Scientist: The target is the SseB protein N-terminal domain-containing protein from Actinomycetes: MSYSVFVQRFAHGDAAPMDDALAQELLAPYVVRSEPEFGFVRIAASDGGRADVYASPGSLMVSRFSWGGILDVLAGLVERLDAVLLLQEGVAVLATAGQRAHLPPELQPDAVVVDLTGAAVRAVIEGL

The starting binder is an antibody Fv: VH: EVQLVESGGGLVQPGGSLRLSCAASGFTFSILDMHWVRQAPGKGLEWLGEINLVTGDTDYADSVKGRFTISADTSKNTAYLQMNSLRAEDTAVYYCARTTWSEYYITMDYWGQGTLVTVSS VL: DIQMTQSPSSLSASVGDRVTITCRASQDIYTALAWYQQKPGKAPKLLIYSAYYLESGVPSRFSGSGSGTDFTLTISSLQPEDFATYYCQQNSRFSITFGQGTKVEIK

Here is the predicted structure of the unmutated complex.
Amino acid sequence: MSYSVFVQRFAHGDAAPMDDALAQELLAPYVVRSEPEFGFVRIAASDGGRADVYASPGSLMVSRFSWGGILDVLAGLVERLDAVLLLQEGVAVLATAGQRAHLPPELQPDAVVVDLTGAAVRAVIEGL
Amino acid sequence: EVQLVESGGGLVQPGGSLRLSCAASGFTFSILDMHWVRQAPGKGLEWLGEINLVTGDTDYADSVKGRFTISADTSKNTAYLQMNSLRAEDTAVYYCARTTWSEYYITMDYWGQGTLVTVSS
Amino acid sequence: DIQMTQSPSSLSASVGDRVTITCRASQDIYTALAWYQQKPGKAPKLLIYSAYYLESGVPSRFSGSGSGTDFTLTISSLQPEDFATYYCQQNSRFSITFGQGTKVEIK
Repeated sequence: MSYSVFVQRFAHGDAAPMDDALAQELLAPYVVRSEPEFGFVRIAASDGGRADVYASPGSLMVSRFSWGGILDVLAGLVERLDAVLLLQEGVAVLATAGQRAHLPPELQPDAVVVDLTGAAVRAVIEGL
Repeated sequence: EVQLVESGGGLVQPGGSLRLSCAASGFTFSILDMHWVRQAPGKGLEWLGEINLVTGDTDYADSVKGRFTISADTSKNTAYLQMNSLRAEDTAVYYCARTTWSEYYITMDYWGQGTLVTVSS
Repeated sequence: DIQMTQSPSSLSASVGDRVTITCRASQDIYTALAWYQQKPGKAPKLLIYSAYYLESGVPSRFSGSGSGTDFTLTISSLQPEDFATYYCQQNSRFSITFGQGTKVEIK
């Protein structure tokens, strides 16, 4: 089965809007395939790693992603969009401790705060 | 309206082969993957594998890897399950199901009605 | 793979009863759990996703709880149309596995 993660912003216990235009701008340098009908892009990092990205208003879903450079791209997106990285299991990876209080209550206990890098993201996923 | 229709089930002898189809209609922008799930008579559900209709990427359960192959014809929104070297324990109703995503959720929200495969001498 | 074990395998209850079904994961799956209802001769129908959230159109008498390894589906007041088999499903860590099912019979 494929594994998916979400770039999602939260405020006051609920999903919150994020800058969709900025999200597309930040992804654009990495796009190697686009299927606009499906809101889909495939991205590639300089190390040859890949991910499939699906966009809808206020959210990005990232599937079938490589370790390495792709995770650095995701970490950068999360930081620039003031978002969290929500893992498929419901574990939120946070850049700051203050972000925990903005999550829906059911997501708060398992959230982890990291220095937001691709390596830190990988460590969280592997430690699940 | 989304509909998933399986076809191609029937009676087959052990060692035989069969190809199932899953045709999707009422196409939506949010489809992520198509899945095959089977249910032996009186038993529970077993996930077999998946295919992404946009990219063609597949994954399989260990129990069927090497014997079953999932493919798709994206122009027809149809996934296929090629079953080879069939055994009596492969007797089951075979369902296709889709996963979709919304915001930060992935759900397996639509299932077909299933097609019966009977493997018997 | 992560094994999902349901309890009980079957139960009988009367209309109006509160029914609980449990699902245990062989390892921590956090909130990556769904519940399905399957009536005889029909395909499974999604009831609950992410352990807690009701799928659109599902009656509010259904609820889900738990996290980690222990999860519960509750039907607060059993109705005649709730006669079915219920399955839990996990989708953490690149896999999908189902529980063996719980058959709910109307007494």

Where does it sit?

Colleague: Its heavy chain (HC) covers a sheet bearing Phe6, Tyr54, Met61 and the charged Arg42 and Arg64. Its light chain (LC) meets the Glu89 loop, Glu106 and terminal Leu128. Both touch Met1. Numbering is sequential along each chain, and residues without HC or LC are the target's. All structures and outcomes here are computed, not measured.

Scientist: Do HC p.Ile31Lys, LC p.Tyr52Ile and LC p.Phe94Gly bring stronger binding than the start?

Colleague: Yes, stronger binding is predicted, and this becomes the baseline. HC Lys31 grazes Phe38, and LC Ile52 rests against Glu106 as the tyrosine did. In CDR-L3, LC Gly94 gives up packing on Tyr3 but keeps the backbone hydrogen bond to Met1, which needs no side chain. Nearby HC contacts shift too, and no single mutation can take the credit.

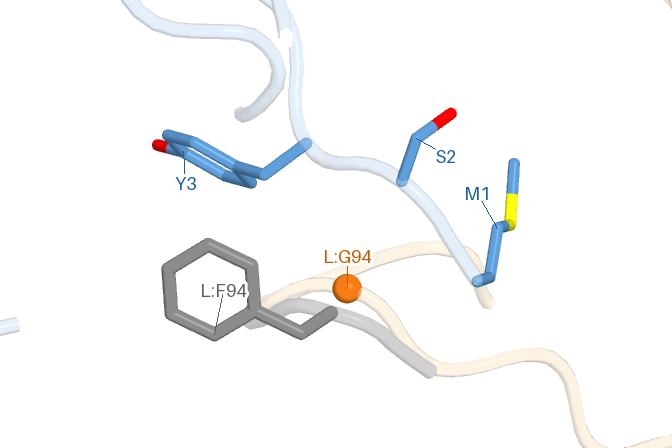
LC p.Phe94Gly beside Met1, Ser2 and Tyr3, with old side chains gray, new ones orange and target residues blue. Only one of the repeated predictions is pictured each time, with dashes for its possible hydrogen bonds; a bond that most other predictions lack is treated as absent in the text.

Scientist: True or false: HC p.Asn52Leu, LC p.Ile29His and LC p.Tyr30Glu strengthen binding.

Colleague: False; predicted binding gets far weaker, with no reliable placement. Leucine cannot supply HC Asn52's side-chain hydrogen bonding near Tyr54. LC Ile29 only grazes Glu89, but LC Tyr30 lies against Glu89, Val91, Asp110 and Leu128, where another acid may be repelled.

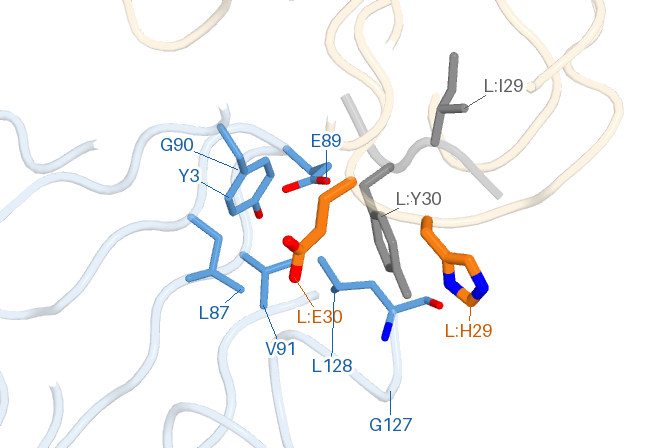
LC p.Tyr30Glu and p.Ile29His near Glu89, Val91 and Leu128, overlaid on the earlier pose.

Scientist: What do HC p.Asp33Glu, p.Asp57Ser and p.Tyr104Phe do to affinity?

Colleague: They lower predicted affinity sharply, leaving the pose uncertain. HC Asp33 only brushes Ser2, but HC Asp57 in CDR-H2 forms a salt bridge with Arg42 that serine cannot. HC Tyr104 sits against Phe6, Gln8, Phe10 and Leu86; phenylalanine keeps its ring but drops the hydroxyl.

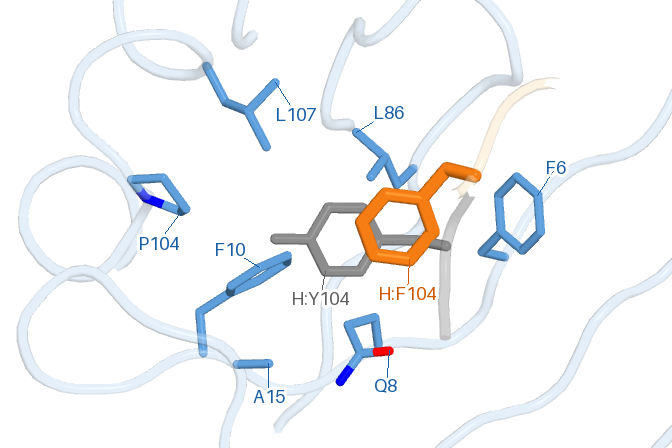
HC p.Tyr104Phe near Phe6, Gln8, Phe10 and Leu86, overlaid on the earlier pose.

Scientist: True or false: HC p.Lys31Ser, HC p.Trp101His and LC p.Arg93Glu make a weaker binder.

Colleague: True, much weaker in the prediction, and no dependable complex emerges. HC Lys31 is peripheral, but HC Trp101 in CDR-H3 spreads across Phe6, Tyr54, Met61 and their neighbors, more surface than histidine is likely to cover. Replacing LC Arg93 also reverses a charge beside Glu89 and Leu128.

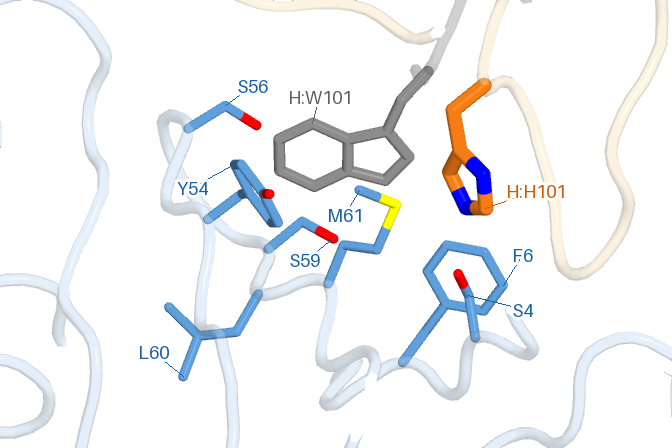
HC p.Trp101His near Phe6, Tyr54 and Met61, overlaid on the earlier pose.

Scientist: Do HC p.Asp59Met and LC p.Gly94Leu bind more strongly than the baseline?

Colleague: No, modelled binding weakens greatly, and the pose is unresolved. Both original residues hydrogen-bond to Met1's backbone, and methionine lacks HC Asp59's carboxylate. Bulk at LC position 94 is a doubtful explanation by itself, since the start accommodates phenylalanine there.

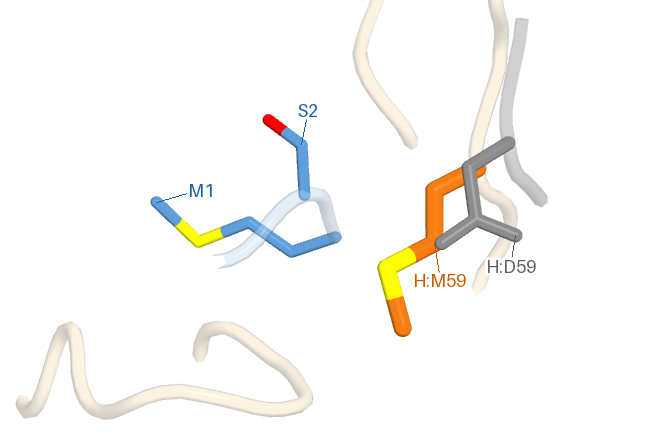
HC p.Asp59Met beside Met1 and Ser2, overlaid on the earlier pose.

Scientist: True or false: HC p.Trp101His, LC p.Gly94Tyr and LC p.Ser95Val strengthen binding.

Colleague: False; binding is predicted to be far weaker, without a trustworthy pose. The LC changes border Met1, which LC Ser95 hardly reaches. Losing HC Trp101's broad ring is again a plausible cause, though it is not isolated.

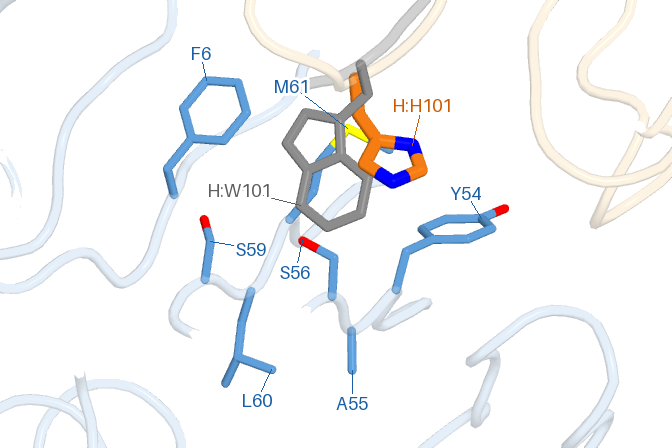
HC p.Trp101His beside Tyr54, Leu60 and Met61, overlaid on the earlier pose.

Scientist: What do HC p.Ser30Gly and LC p.Arg93Ile do to affinity?

Colleague: Expected affinity falls steeply, and placement is unclear. Glycine removes the side chain at HC Ser30's contact with Phe38. LC Arg93 both packs against Leu128 and hydrogen-bonds to its backbone; isoleucine's side chain could offer only packing.

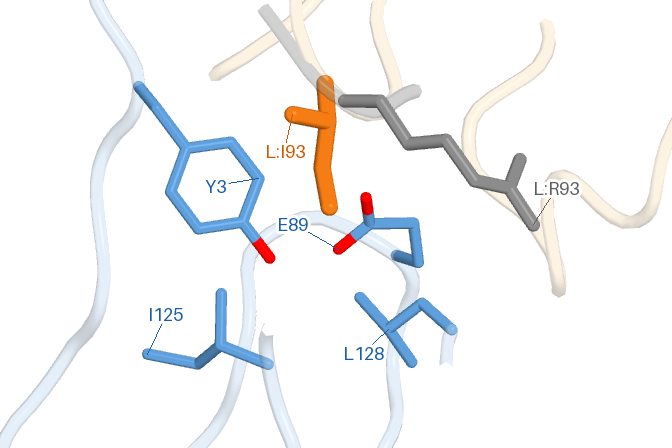
LC p.Arg93Ile near Tyr3, Glu89 and Leu128, overlaid on the earlier pose.

Scientist: True or false: HC p.Lys31Thr, HC p.Asp57Asn and LC p.Tyr30Arg make a weaker binder.

Colleague: True, it is predicted to be weaker. HC Thr31 makes no lasting contact. HC Asn57 stays against Arg64 and ends the like-charge encounter with Asp52, but loses the Arg42 salt bridge. LC Arg30 keeps Glu89 and Val91 while losing Asp110 and Leu128, so a positive charge apparently does not replace the ring. Some HC contacts with Met1 and Ser2 also disappear.

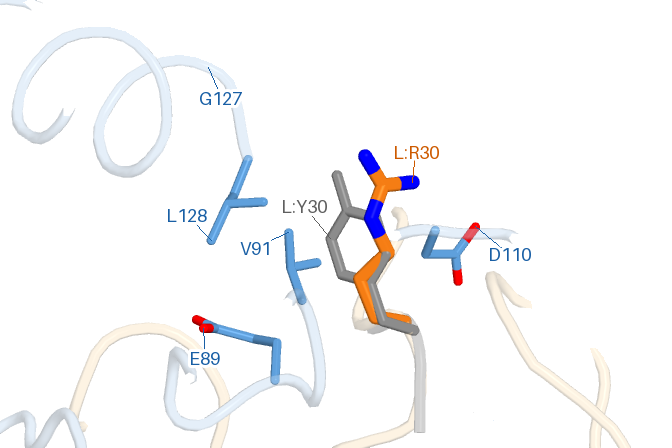
LC p.Tyr30Arg with Glu89, Val91, Asp110 and Leu128.

Scientist: Do HC p.Ser30Asn, LC p.Thr31Ile and LC p.Ile96Leu bring stronger binding?

Colleague: No, computed binding drops a long way, with no settled pose. LC Thr31 in CDR-L1 hydrogen-bonds to Glu89's backbone through both its own backbone and its hydroxyl, which isoleucine lacks. The other mutations may disturb packing, HC Ser30's on Phe38 and LC Ile96's on Met1.

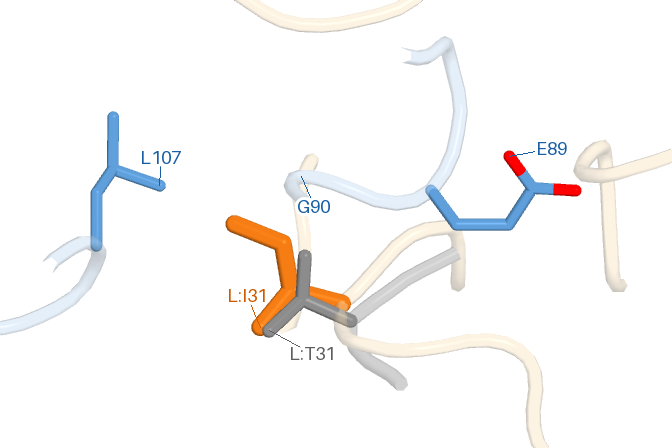
LC p.Thr31Ile near Glu89, Gly90 and Leu107, overlaid on the earlier pose.

Scientist: True or false: HC p.Asp57Ser and LC p.Ala32Asp strengthen binding.

Colleague: False; predicted binding gets much weaker, and the arrangement is uncertain. One mutation removes the acid paired with Arg42, while the other puts an acid where LC Ala32 touches Glu89. Lost attraction and new repulsion could both contribute.

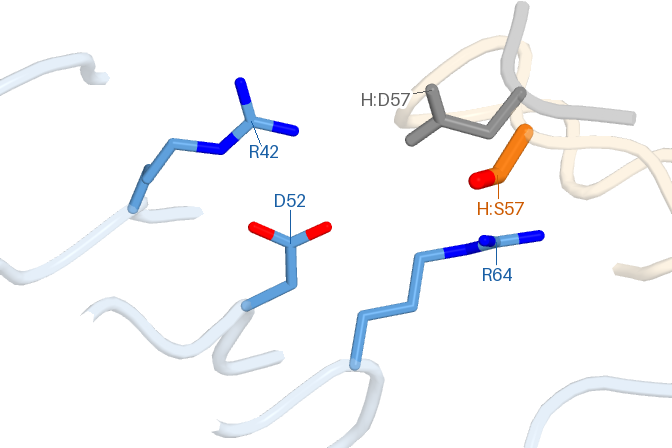
HC p.Asp57Ser near Arg42, Asp52 and Arg64, overlaid on the earlier pose.

Scientist: What do LC p.Tyr53Arg, p.Ser92Tyr and p.Ser95Thr do to affinity?

Colleague: They lower it greatly in the prediction, despite new bonds. LC Arg53 trades hydrogen bonding and packing on Glu106 for a salt bridge, and LC Arg93 gains one with Glu89. LC Tyr92 loses serine's hydrogen bond to Glu89 but reaches Leu128's backbone, while LC Thr95 still just brushes Met1. HC Trp47 and HC Asp59 stop packing on Met1, and LC Ala32 on Glu89. Those losses may matter, but the contacts do not fully explain so large a drop.

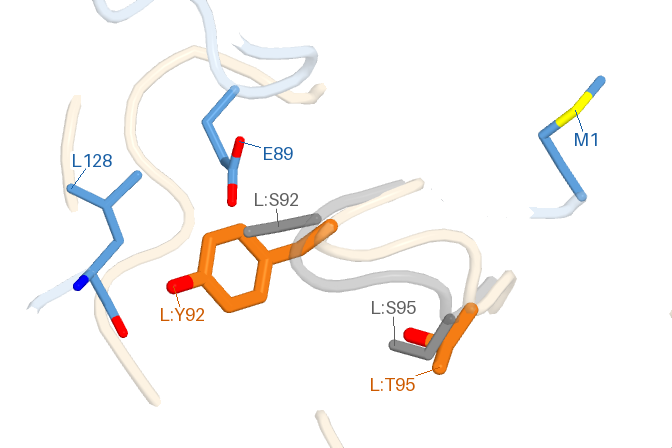
LC p.Ser92Tyr and p.Ser95Thr with Met1, Glu89 and Leu128.

Scientist: True or false: HC p.Tyr104Arg and LC p.Tyr30Phe make a weaker binder.

Colleague: True, far weaker as modelled, with no convincing pose. Arginine brings charge to the largely hydrophobic Phe6, Phe10 and Leu86 patch that HC Tyr104 covers. LC Phe30 lacks a hydroxyl that may suit the surroundings of Glu89 and Asp110. Either change could be responsible.

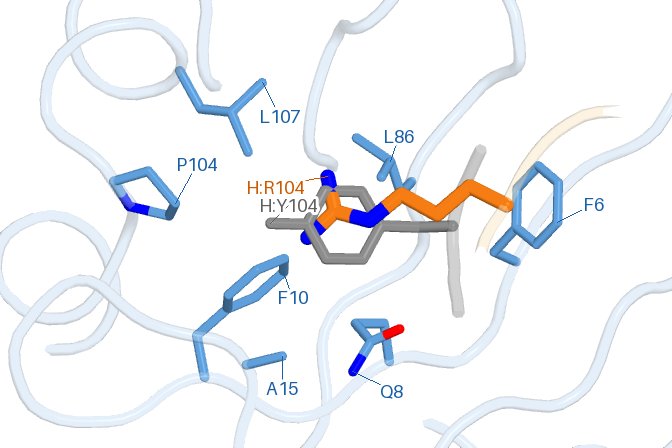
HC p.Tyr104Arg with Phe6, Gln8, Phe10 and Leu86.

Scientist: Do HC p.Asp57Thr and LC p.Arg93Lys bring stronger binding than the baseline?

Colleague: No, predicted binding weakens severely, and the binder cannot be placed reliably. Threonine has no charge to pair with Arg42. Lysine keeps LC Arg93's charge but lacks its flat guanidinium group, which may matter for bonding to Leu128's backbone.

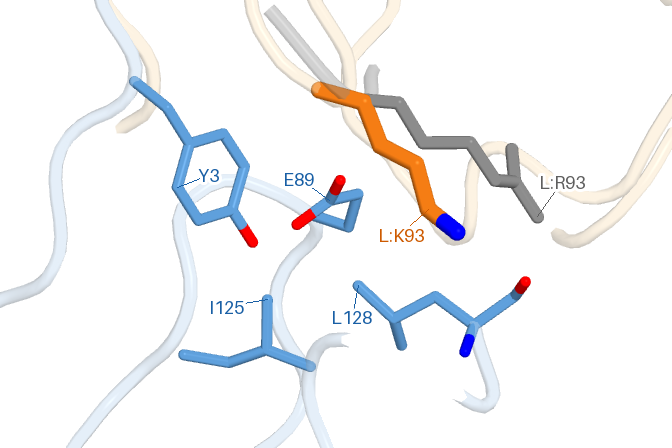
LC p.Arg93Lys near Glu89, Ile125 and Leu128, overlaid on the earlier pose.

Scientist: True or false: HC p.Asp57Gly and p.Asp59Thr strengthen binding.

Colleague: False; expected binding is far weaker, with the pose in doubt. CDR-H2 loses the carboxylates facing Arg42 and Met1's backbone. Every variant so far that replaces HC Asp57 fares worse, suggesting that its charge matters, though other mutations always accompany it.

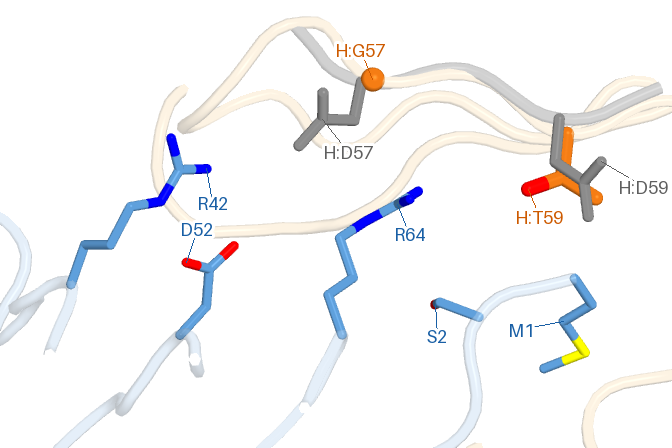
HC p.Asp57Gly and p.Asp59Thr near Met1, Arg42 and Arg64, overlaid on the earlier pose.

Scientist: What do HC p.Glu103Asp, LC p.Thr31Ile and LC p.Gly94Glu do to affinity?

Colleague: They cut predicted affinity heavily, leaving no credible pose. HC Glu103 and LC Gly94 bond through their backbones, to Ser59 and Met1 respectively, which the new residues could in principle still do. Losing LC Thr31's hydroxyl beside Glu89 is the more evident suspect, though unproven.

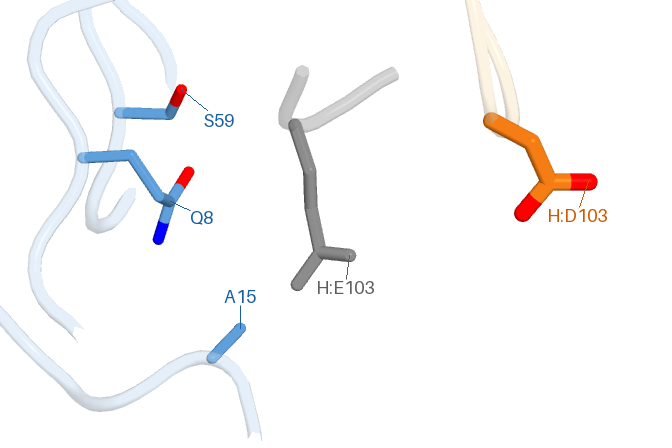
HC p.Glu103Asp near Gln8, Ala15 and Ser59, overlaid on the earlier pose.

Scientist: True or false: HC p.Tyr105His and LC p.Asn91Tyr make a weaker binder.

Colleague: False, it is predicted to be stronger and becomes the baseline. HC His105 skims Phe6 as the tyrosine did, and LC Tyr91 retains the backbone hydrogen bond to Gln88. LC Tyr53 even stops packing on Glu106, so the contacts do not explain the gain.

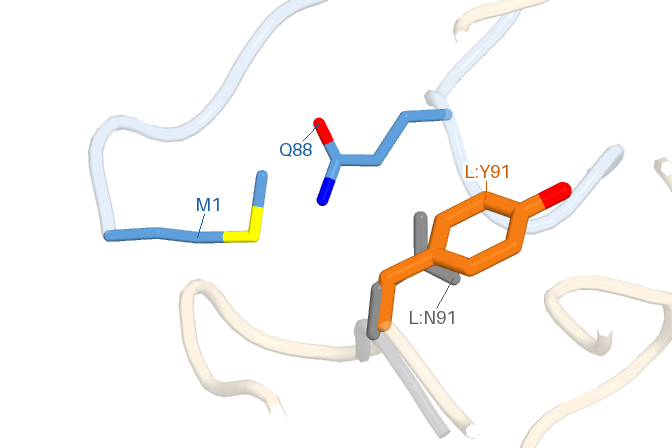
LC p.Asn91Tyr with Met1 and Gln88.

Scientist: Do HC p.Val54Ile, p.Glu103Gly and p.Ile106Leu bring stronger binding than this baseline?

Colleague: No; predicted binding roughly matches it, so the baseline stays. HC Ile54 keeps the backbone bond to Arg33 and the packing on Phe38, Phe40 and Tyr54. HC Gly103 still bonds to Ser59, suggesting that the glutamate side chain is dispensable. HC Leu106 keeps Phe6 but exchanges Met61 for Gln88. HC Asp33 gains bonds to Ser2 and Arg64, with no net benefit.

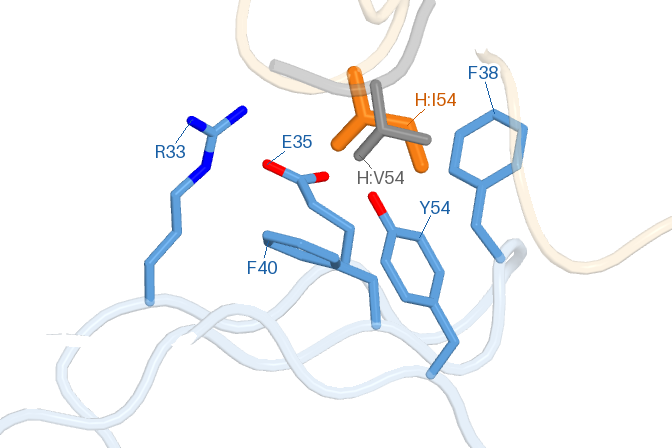
HC p.Val54Ile with Arg33, Glu35, Phe38, Phe40 and Tyr54.

Scientist: Which design comes out best?

Colleague: The one carrying HC p.Ile31Lys and p.Tyr105His with LC p.Tyr52Ile, p.Asn91Tyr and p.Phe94Gly. It has a confidently modelled interface and far better predicted binding than the start: VH: EVQLVESGGGLVQPGGSLRLSCAASGFTFSKLDMHWVRQAPGKGLEWLGEINLVTGDTDYADSVKGRFTISADTSKNTAYLQMNSLRAEDTAVYYCARTTWSEYHITMDYWGQGTLVTVSS VL: DIQMTQSPSSLSASVGDRVTITCRASQDIYTALAWYQQKPGKAPKLLIYSAIYLESGVPSRFSGSGSGTDFTLTISSLQPEDFATYYCQQYSRGSITFGQGTKVEIK

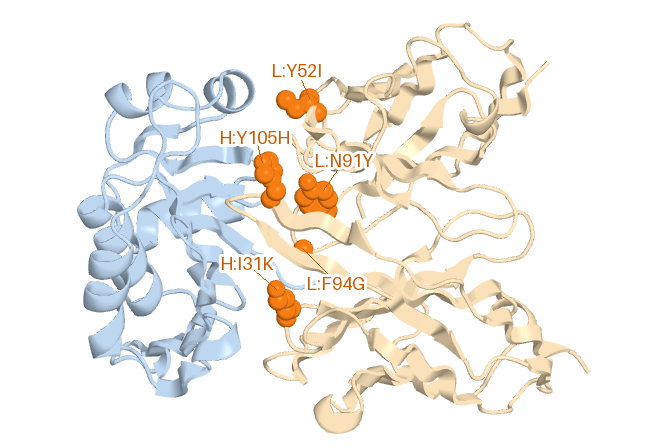
The final complex, with the target pale blue, the binder pale orange and side chains that differ from the start as orange spheres.

Scientist: So what does this target want from a binder?

Colleague: The predictions favor broad aromatics on its sheet: HC Trp101 over Phe6, Tyr54 and Met61, and HC Tyr104 by Phe10 and Leu86. They favor an aliphatic side chain at HC position 54 against Phe38 and Phe40, HC Asn52 bonding to Tyr54, and acids at HC Asp57 for Arg42 and Arg64 and at HC Asp59 for Met1's backbone. Around Glu89 and Leu128, they favor LC Tyr30's ring, the hydroxyls of LC Thr31 and LC Ser92, a small LC Ala32 and LC Arg93's guanidinium.

There seems to be more freedom at lightly touching positions, such as HC 31 and 105, and at some that bond through backbone, such as HC 103 and LC 91, although most replacements at LC 94 appear in poor variants. The predictions disfavor shrinking HC Trp101, neutralizing HC Asp57, adding acids beside Glu89 and giving up packing on Met1 for extra salt bridges. Since mutations always come in groups, each preference remains an inference.